Biochemist: The target is a HicB family protein from Candidatus Roizmanbacteria, possibly a single domain of it: METRILNYKIVIEKEKDDFVAYCQVLGLSDYGKTIDQALKRMKDLIKFHVELLTDSGYAVPVEKESSTLITSVEIPVSSSIKFSYV

The starting design is a 63-residue minibinder: NPYWKRVNIEMTLEGKTYTATKIALDDDGNIVAARLRDDNGDEFYVQLEQTPDGKYKPVKIFR

This is the structural model for those sequences.
């Protein structure tokens, strides 16, 4: 029996009453009342989804290791600028 | 590729009723998989196929 380890990037966002986990490569999302619950559900969903793809004869998308940089910039603006939060 | 939707619906499989909390749909909109919650509140996954009468039966169960 041969085993392969797949790694997927997960982004978790706070949304209203829940935490939502996203896996962009697989196009999946899942939720939970805590970060740990959302991540556990996402892990379980990925495991099943990969099995479902394999059983259905589809290739499983895998992440190529990528250069991802998360950074920030500061933009000075007038104090009179109109704000909209997203 | 199947895609998943968050749901809160009842599903009856082999005479037993579960709450489905996610379903996977194929390109034609058919349900091909679900995450079910049992009476203990435990979640598990099933692969489904539709029978000719429009009901669903489990093909494979993941606990």
């Amino acid at each position: 029996m041969e085993t392969r380890i797949l790694n997927y990037k997960i982004v978790i966002e706070k949304e209203k009453d829940d935490f939502v986990a996203y896996c962009q490569v697989l196009g999946l999302s899942d939720y939970g009342k805590t970060i740990d619950q959302a991540l556990k559900r996402m892990k379980d969903l990925i495991k099943f989804h990969v099995e479902l793809l394999t059983d259905s004869g589809y290739a499983v998308p895998v992440e190529k290791e990528s250069s991802t940089l998360i950074t920030s910039v500061e933009i000075p603006v007038s104090s009179s600028i109109k704000f909209s939060y997203v | 590729n199947p895609y998943w939707k968050r749901v809160n619906i009842e599903m009856t499989l082999e005479g037993k009723t579960y709450t489905a909390t996610k379903i996977a749909l194929d390109d034609d909109g058919n349900i091909v998989a679900a995450r079910l919650r049992d009476d203990n509140g435990d979640e598990f996954y099933v692969q489904l196929e539709q029978t000719p009468d429009g009901k669903y039966k489990p093909v494979k169960i993941f606990r």

Where do they meet?

Structural biologist: The binder's strands cover a helical, hydrophobic patch around target Leu45, Phe48 and Leu52, bordered by target charges including Asp30, Arg41, Glu51 and Asp55. All structures and binding effects here are predicted, not measured. Each step alters the best binder so far, the reference, and is judged against it.

Biochemist: Take Trp4 to Asn, Lys22 to His and Arg35 to Lys. Trp4 touches target Leu28, Leu45, Phe48 and His49, Lys22 hydrogen-bonds to target Ser29's backbone, and Arg35 pairs with target Asp30. Would the binder hold on more firmly?

Structural biologist: No, far less firmly by prediction, with no reliable pose. Asparagine probably cannot cover tryptophan's hydrophobic footprint, though any of the three could be responsible.

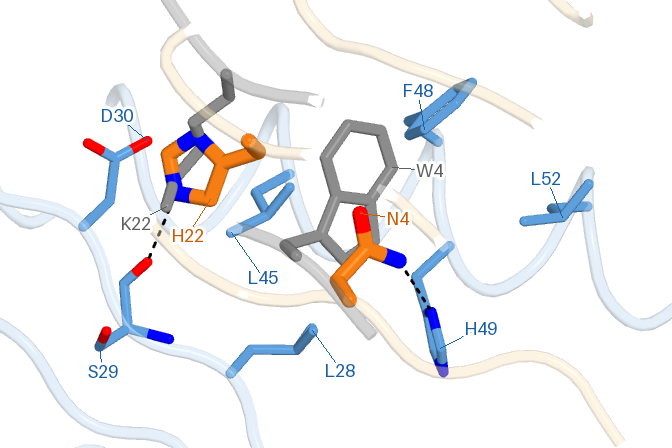
Trp4 to Asn and Lys22 to His near target Ser29, Leu45 and Phe48, with old side chains gray, new ones orange and target residues blue. In every panel, a dashed line is a polar contact in that particular model; the description keeps to bonds found in a majority of the models.

Biochemist: Binder Ala24 grazes target Leu52, and binder Tyr45 rests on target Asp44, Leu45 and Phe48. Do Ala24 to Lys, Arg35 to Ile and Tyr45 to Asn leave affinity intact?

Structural biologist: No, predicted affinity drops sharply, and the binder's placement becomes uncertain. Removing both a central ring and a salt bridge is a plausible cause.

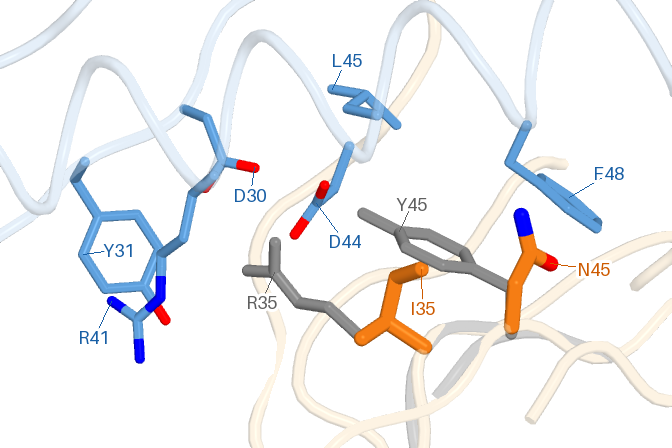
Tyr45 to Asn and Arg35 to Ile, overlaid on the reference pose, near target Asp30 and Phe48.

Biochemist: Binder Ala33 and Phe62 both touch target Phe48. Is binding preserved, improved or reduced following Ala33 to Ser, Tyr45 to Arg and Phe62 to Ile?

Structural biologist: Greatly reduced in the prediction, without a trustworthy complex. Three neighbours of target Phe48 change together, likely spoiling its nonpolar surroundings.

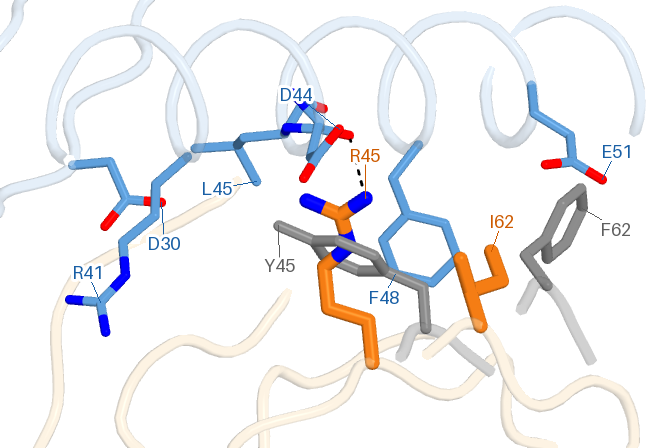
Tyr45 to Arg and Phe62 to Ile near target Phe48 and Glu51.

Biochemist: Binder Val46 only brushes target Phe48. Is the Val46 to Gln variant a stronger binder?

Structural biologist: No, it's predicted to be weaker. The contact stays marginal, while binder Tyr45 gains a hydrogen bond to target Asp30 and binder Lys60 loses its salt bridge to target Glu51. Valine may support the strand better.

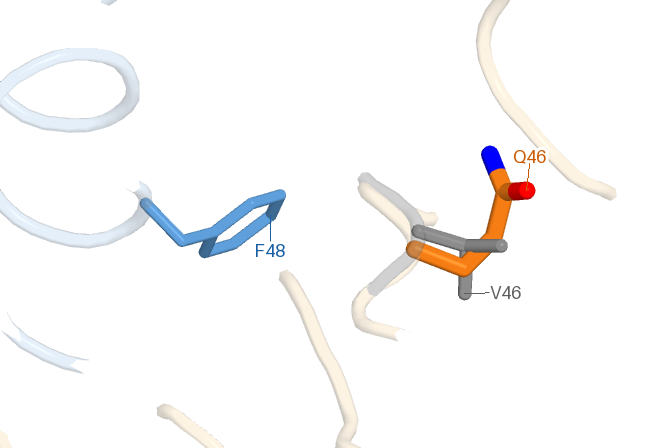
Val46 to Gln beside target Phe48.

Biochemist: Binder Arg6 engages target Asp18 and Tyr31; binder Gln47 touches target Phe48, Leu52 and Asp55. Say what Arg6 to Ala, Lys22 to Val and Gln47 to Leu do to the interaction.

Structural biologist: They loosen the modelled interaction greatly, leaving no dependable pose. None of the new side chains can hydrogen-bond, which may matter.

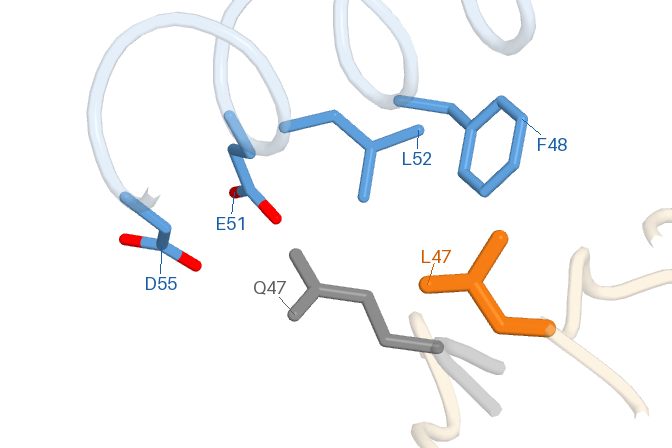
Gln47 to Leu near target Phe48, Leu52 and Asp55.

Biochemist: Binder Lys60 bridges target Glu51 and Asp55. With Trp4 to His, Val46 to Ile and Lys60 to Asn, would the grip be firmer?

Structural biologist: No, the expected grip is much weaker and the geometry unresolved. Losing tryptophan's broad ring is again a suspect, though not isolated.

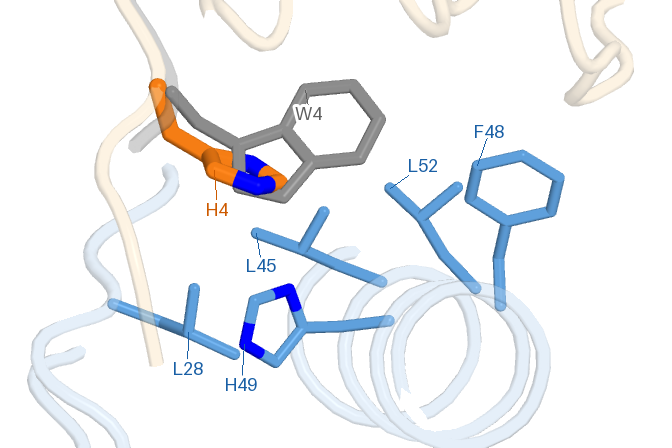
Trp4 to His, overlaid on the reference pose, near target Leu28, Leu45 and His49.

Biochemist: Binder Pro2 lies against target Leu52, Leu53 and Tyr58. Does affinity survive Pro2 to Leu, Lys22 to Tyr and Val46 to Phe intact?

Structural biologist: No, computed affinity drops. Leu2 keeps proline's partners and Phe46 stays peripheral. Tyr22 retains the hydrogen bond to target Ser29 but leaves target Asp30, which may prefer a positive neighbour.

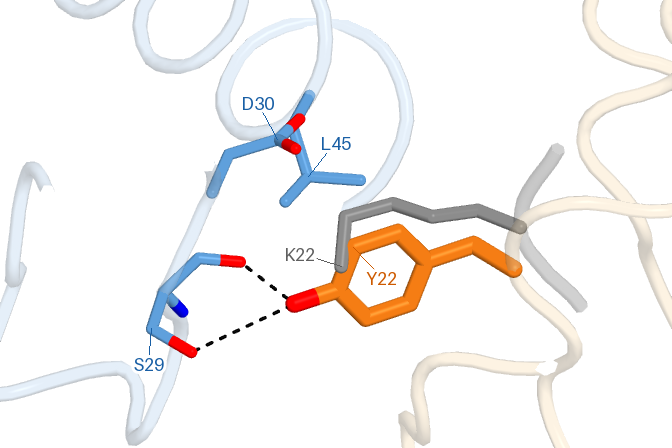
Lys22 to Tyr near target Ser29, Asp30 and Leu45.

Biochemist: At that same loop position, does Pro2 to Phe alone preserve, improve or reduce binding?

Structural biologist: It improves predicted binding and becomes the reference. Phe2 keeps target Leu52, Leu53 and Tyr58 and also reaches target Ser56. The larger ring probably covers this mostly hydrophobic helix end more fully.

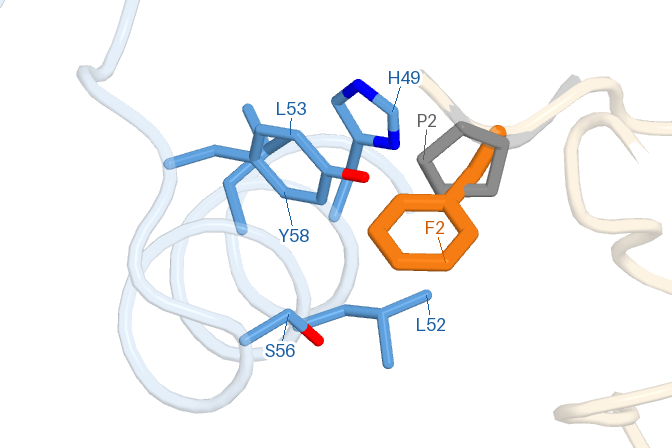
Pro2 to Phe near target Leu52, Leu53, Ser56 and Tyr58.

Biochemist: Back to the contacts with target Ser29 and Phe48: do Lys22 to Leu, Tyr45 to Ile and Gln47 to Trp make a stronger binder?

Structural biologist: No, a far weaker one is predicted, with no convincing placement. Added hydrophobicity apparently cannot replace the original shapes and hydrogen bonds.

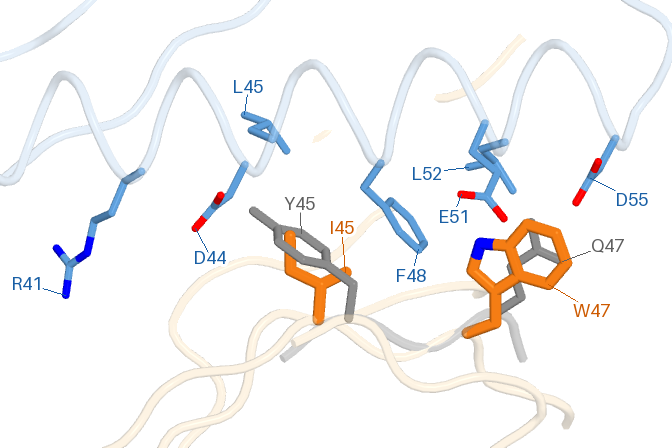
Tyr45 to Ile and Gln47 to Trp near target Leu45, Phe48 and Asp55.

Biochemist: Binder Arg6 and Arg35 pair with target aspartates, and binder Phe62 touches target Phe48 and Glu51. What do Arg6 to Lys, Arg35 to His and Phe62 to Trp do?

Structural biologist: They markedly loosen the predicted interaction. Trp62 keeps its partners, but both arginine salt bridges vanish. Binder Lys22 trades its bond to target Ser29 for a bridge to target Asp30, and binder Trp4 leaves target Leu28, suggesting the disturbance spreads.

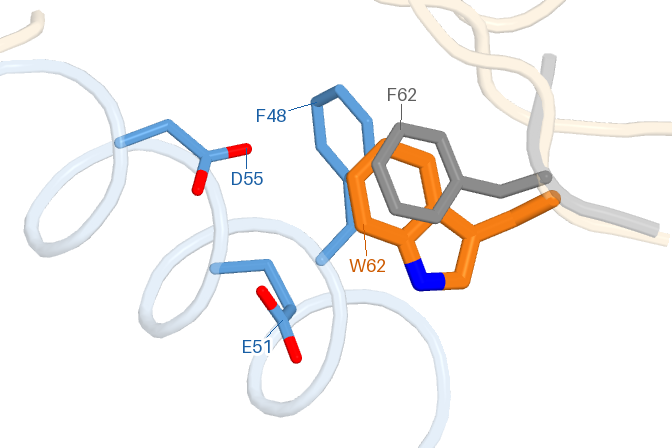
Phe62 to Trp near target Phe48 and Glu51.

Biochemist: Revisiting those contacts with target Asp18, Asp55 and Phe48, would Arg6 to Leu, Gln47 to Leu and Phe62 to Trp hold more firmly?

Structural biologist: No, about as firmly in the model, so the reference stays. Leu6 still touches target Tyr31, Leu47 makes only glancing contacts, and Trp62 packs as before. The bridge to target Asp18 seems dispensable, pointing toward binder Arg35 in the previous step.

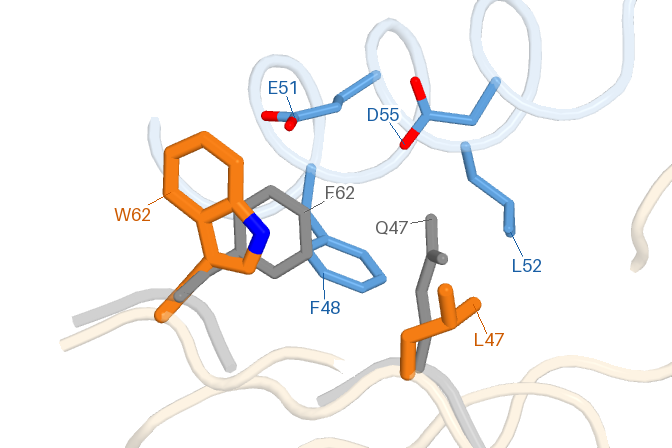
Phe62 to Trp and Gln47 to Leu near target Phe48, Glu51 and Leu52.

Biochemist: Binder Ile23, unlike Phe2 and Lys22, has no steady target partner. Do Phe2 to Pro, Lys22 to Ala and Ile23 to Val leave affinity intact?

Structural biologist: No, predicted affinity falls steeply, and no clear pose emerges. This undoes the Phe2 gain, and shortening Lys22 probably adds to the cost.

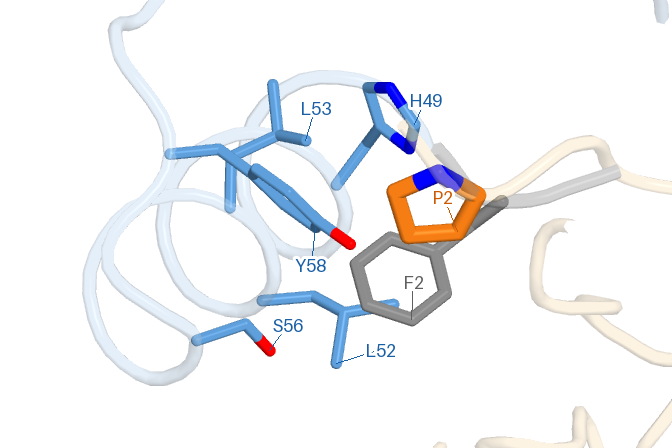
Phe2 to Pro near target Leu52, Leu53 and Tyr58.

Biochemist: Binder Asn1 skims target Tyr58, and binder Glu43 pairs with target Arg41. Is binding preserved, improved or reduced after Asn1 to Ala, Arg35 to Leu and Glu43 to Asp?

Structural biologist: Reduced, by prediction. Ala1 makes a backbone hydrogen bond to target Tyr58, but Leu35 and Asp43 form neither salt bridge, aspartate perhaps being too short. Binder Lys22 and Trp4 change contacts just as they do alongside His35.

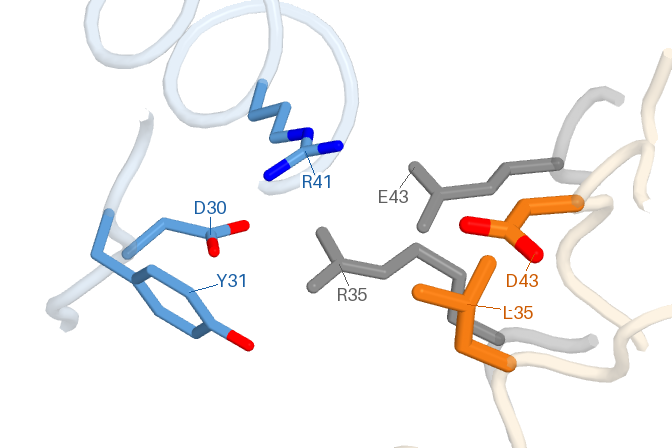
Arg35 to Leu and Glu43 to Asp near target Asp30 and Arg41.

Biochemist: Along the target's hydrophobic patch, do Phe2 to Gln, Ala33 to Gln and Tyr45 to Trp give a stronger binder?

Structural biologist: No, it's computed to be much weaker, with no credible pose. Larger side chains may crowd target Phe48, while Gln2 gives up a useful ring.

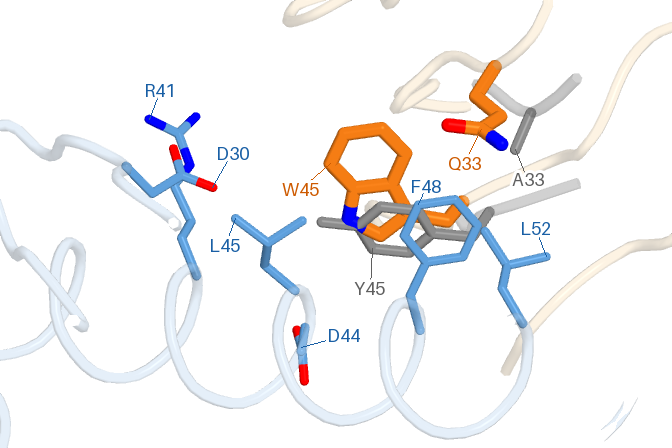
Tyr45 to Trp and Ala33 to Gln near target Leu45 and Phe48.

Biochemist: Say what Tyr45 to Phe, Gln47 to Lys and Phe62 to Tyr do. All three old residues touch target Phe48.

Structural biologist: They tighten the predicted interaction and are carried forward. Phe45 and Tyr62 keep their predecessors' contacts. Lys47 leaves target Phe48, stays on target Leu52 and takes over the bridge to target Asp55 from binder Lys60. That pairing or the less polar Phe45 may help, but the credit can't be divided.

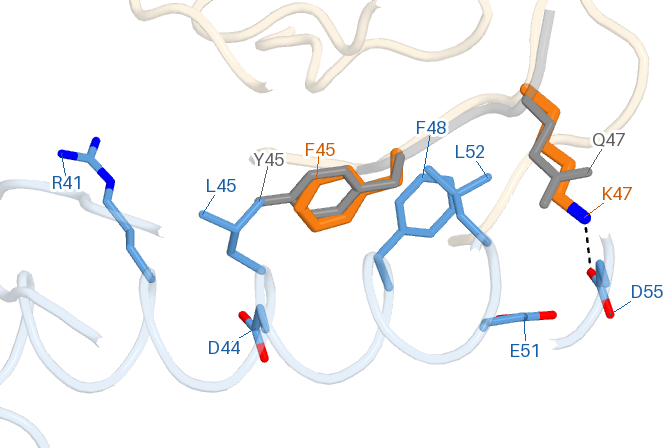
Tyr45 to Phe and Gln47 to Lys near target Phe48, Leu52 and Asp55.

Biochemist: Binder Asn1 now has a backbone hydrogen bond to target Tyr58; binder Tyr3 and Ile31 lack lasting target contacts. Would Asn1 to Ser, Tyr3 to Arg and Ile31 to Pro hold more firmly?

Structural biologist: Yes, more firmly by prediction, making this the reference. Ser1 keeps that bond, and Arg3 and Pro31 stay unengaged. Binder Ile61 replaces Tyr62 against target Phe48, and binder Lys47 loses its bridge. These contacts don't readily explain the gain.

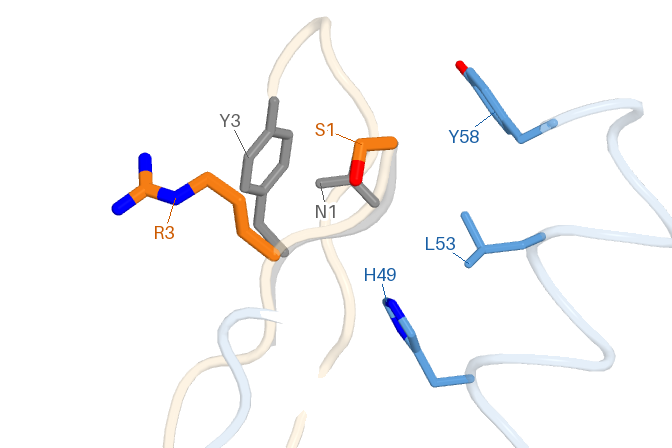
Asn1 to Ser and Tyr3 to Arg near target Leu53 and Tyr58.

Biochemist: Binder Ala24 grazes target Leu52, while binder Glu43 and Arg63 pair with target Arg41 and Glu51. Do Ala24 to Leu, Glu43 to Tyr and Arg63 to Lys leave affinity intact?

Structural biologist: No, expected affinity drops heavily. Leu24 and Tyr43 settle against target Leu52 and Arg41, but both salt bridges go, as do binder Arg6's bridge and the hydrogen bonds to target Tyr58. The new packing apparently cannot repay those losses.

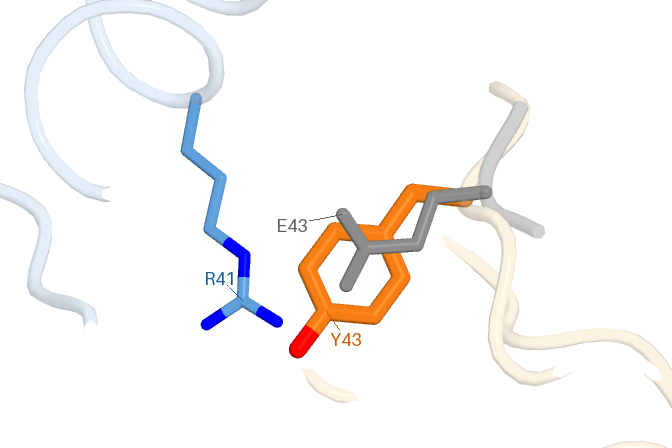
Glu43 to Tyr beside target Arg41.

Biochemist: Which design is best overall?

Structural biologist: The one carrying Ser1, Phe2, Arg3, Pro31, Phe45, Lys47 and Tyr62, with a confidently modelled interface and far better predicted binding than the start: SFRWKRVNIEMTLEGKTYTATKIALDDDGNPVAARLRDDNGDEFFVKLEQTPDGKYKPVKIYR

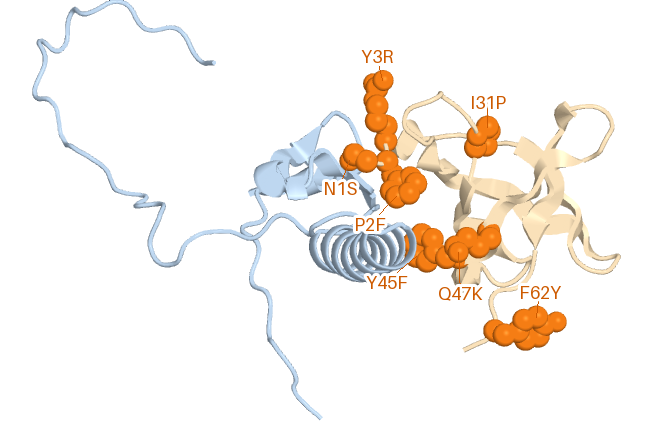
The final complex, with the target pale blue, the binder pale orange and side chains differing from the start as orange spheres.

Biochemist: What does this target want from a binder?

Structural biologist: The predictions favor aromatic cover for its hydrophobic patch: binder Phe2, Trp4 and Phe or Tyr at 45, with small Ala33 against target Phe48. Of these, only Phe2's benefit is isolated by a single substitution. Around that core they favor long charged side chains: binder Lys22 at target Ser29's backbone, Arg35 opposite target Asp30 and Glu43 opposite target Arg41. Binder positions 6, 47 and 62 look more tolerant. They disfavor glutamine at 46 and combinations that shrink Trp4, reshape the ring at 45 or replace those three charged residues.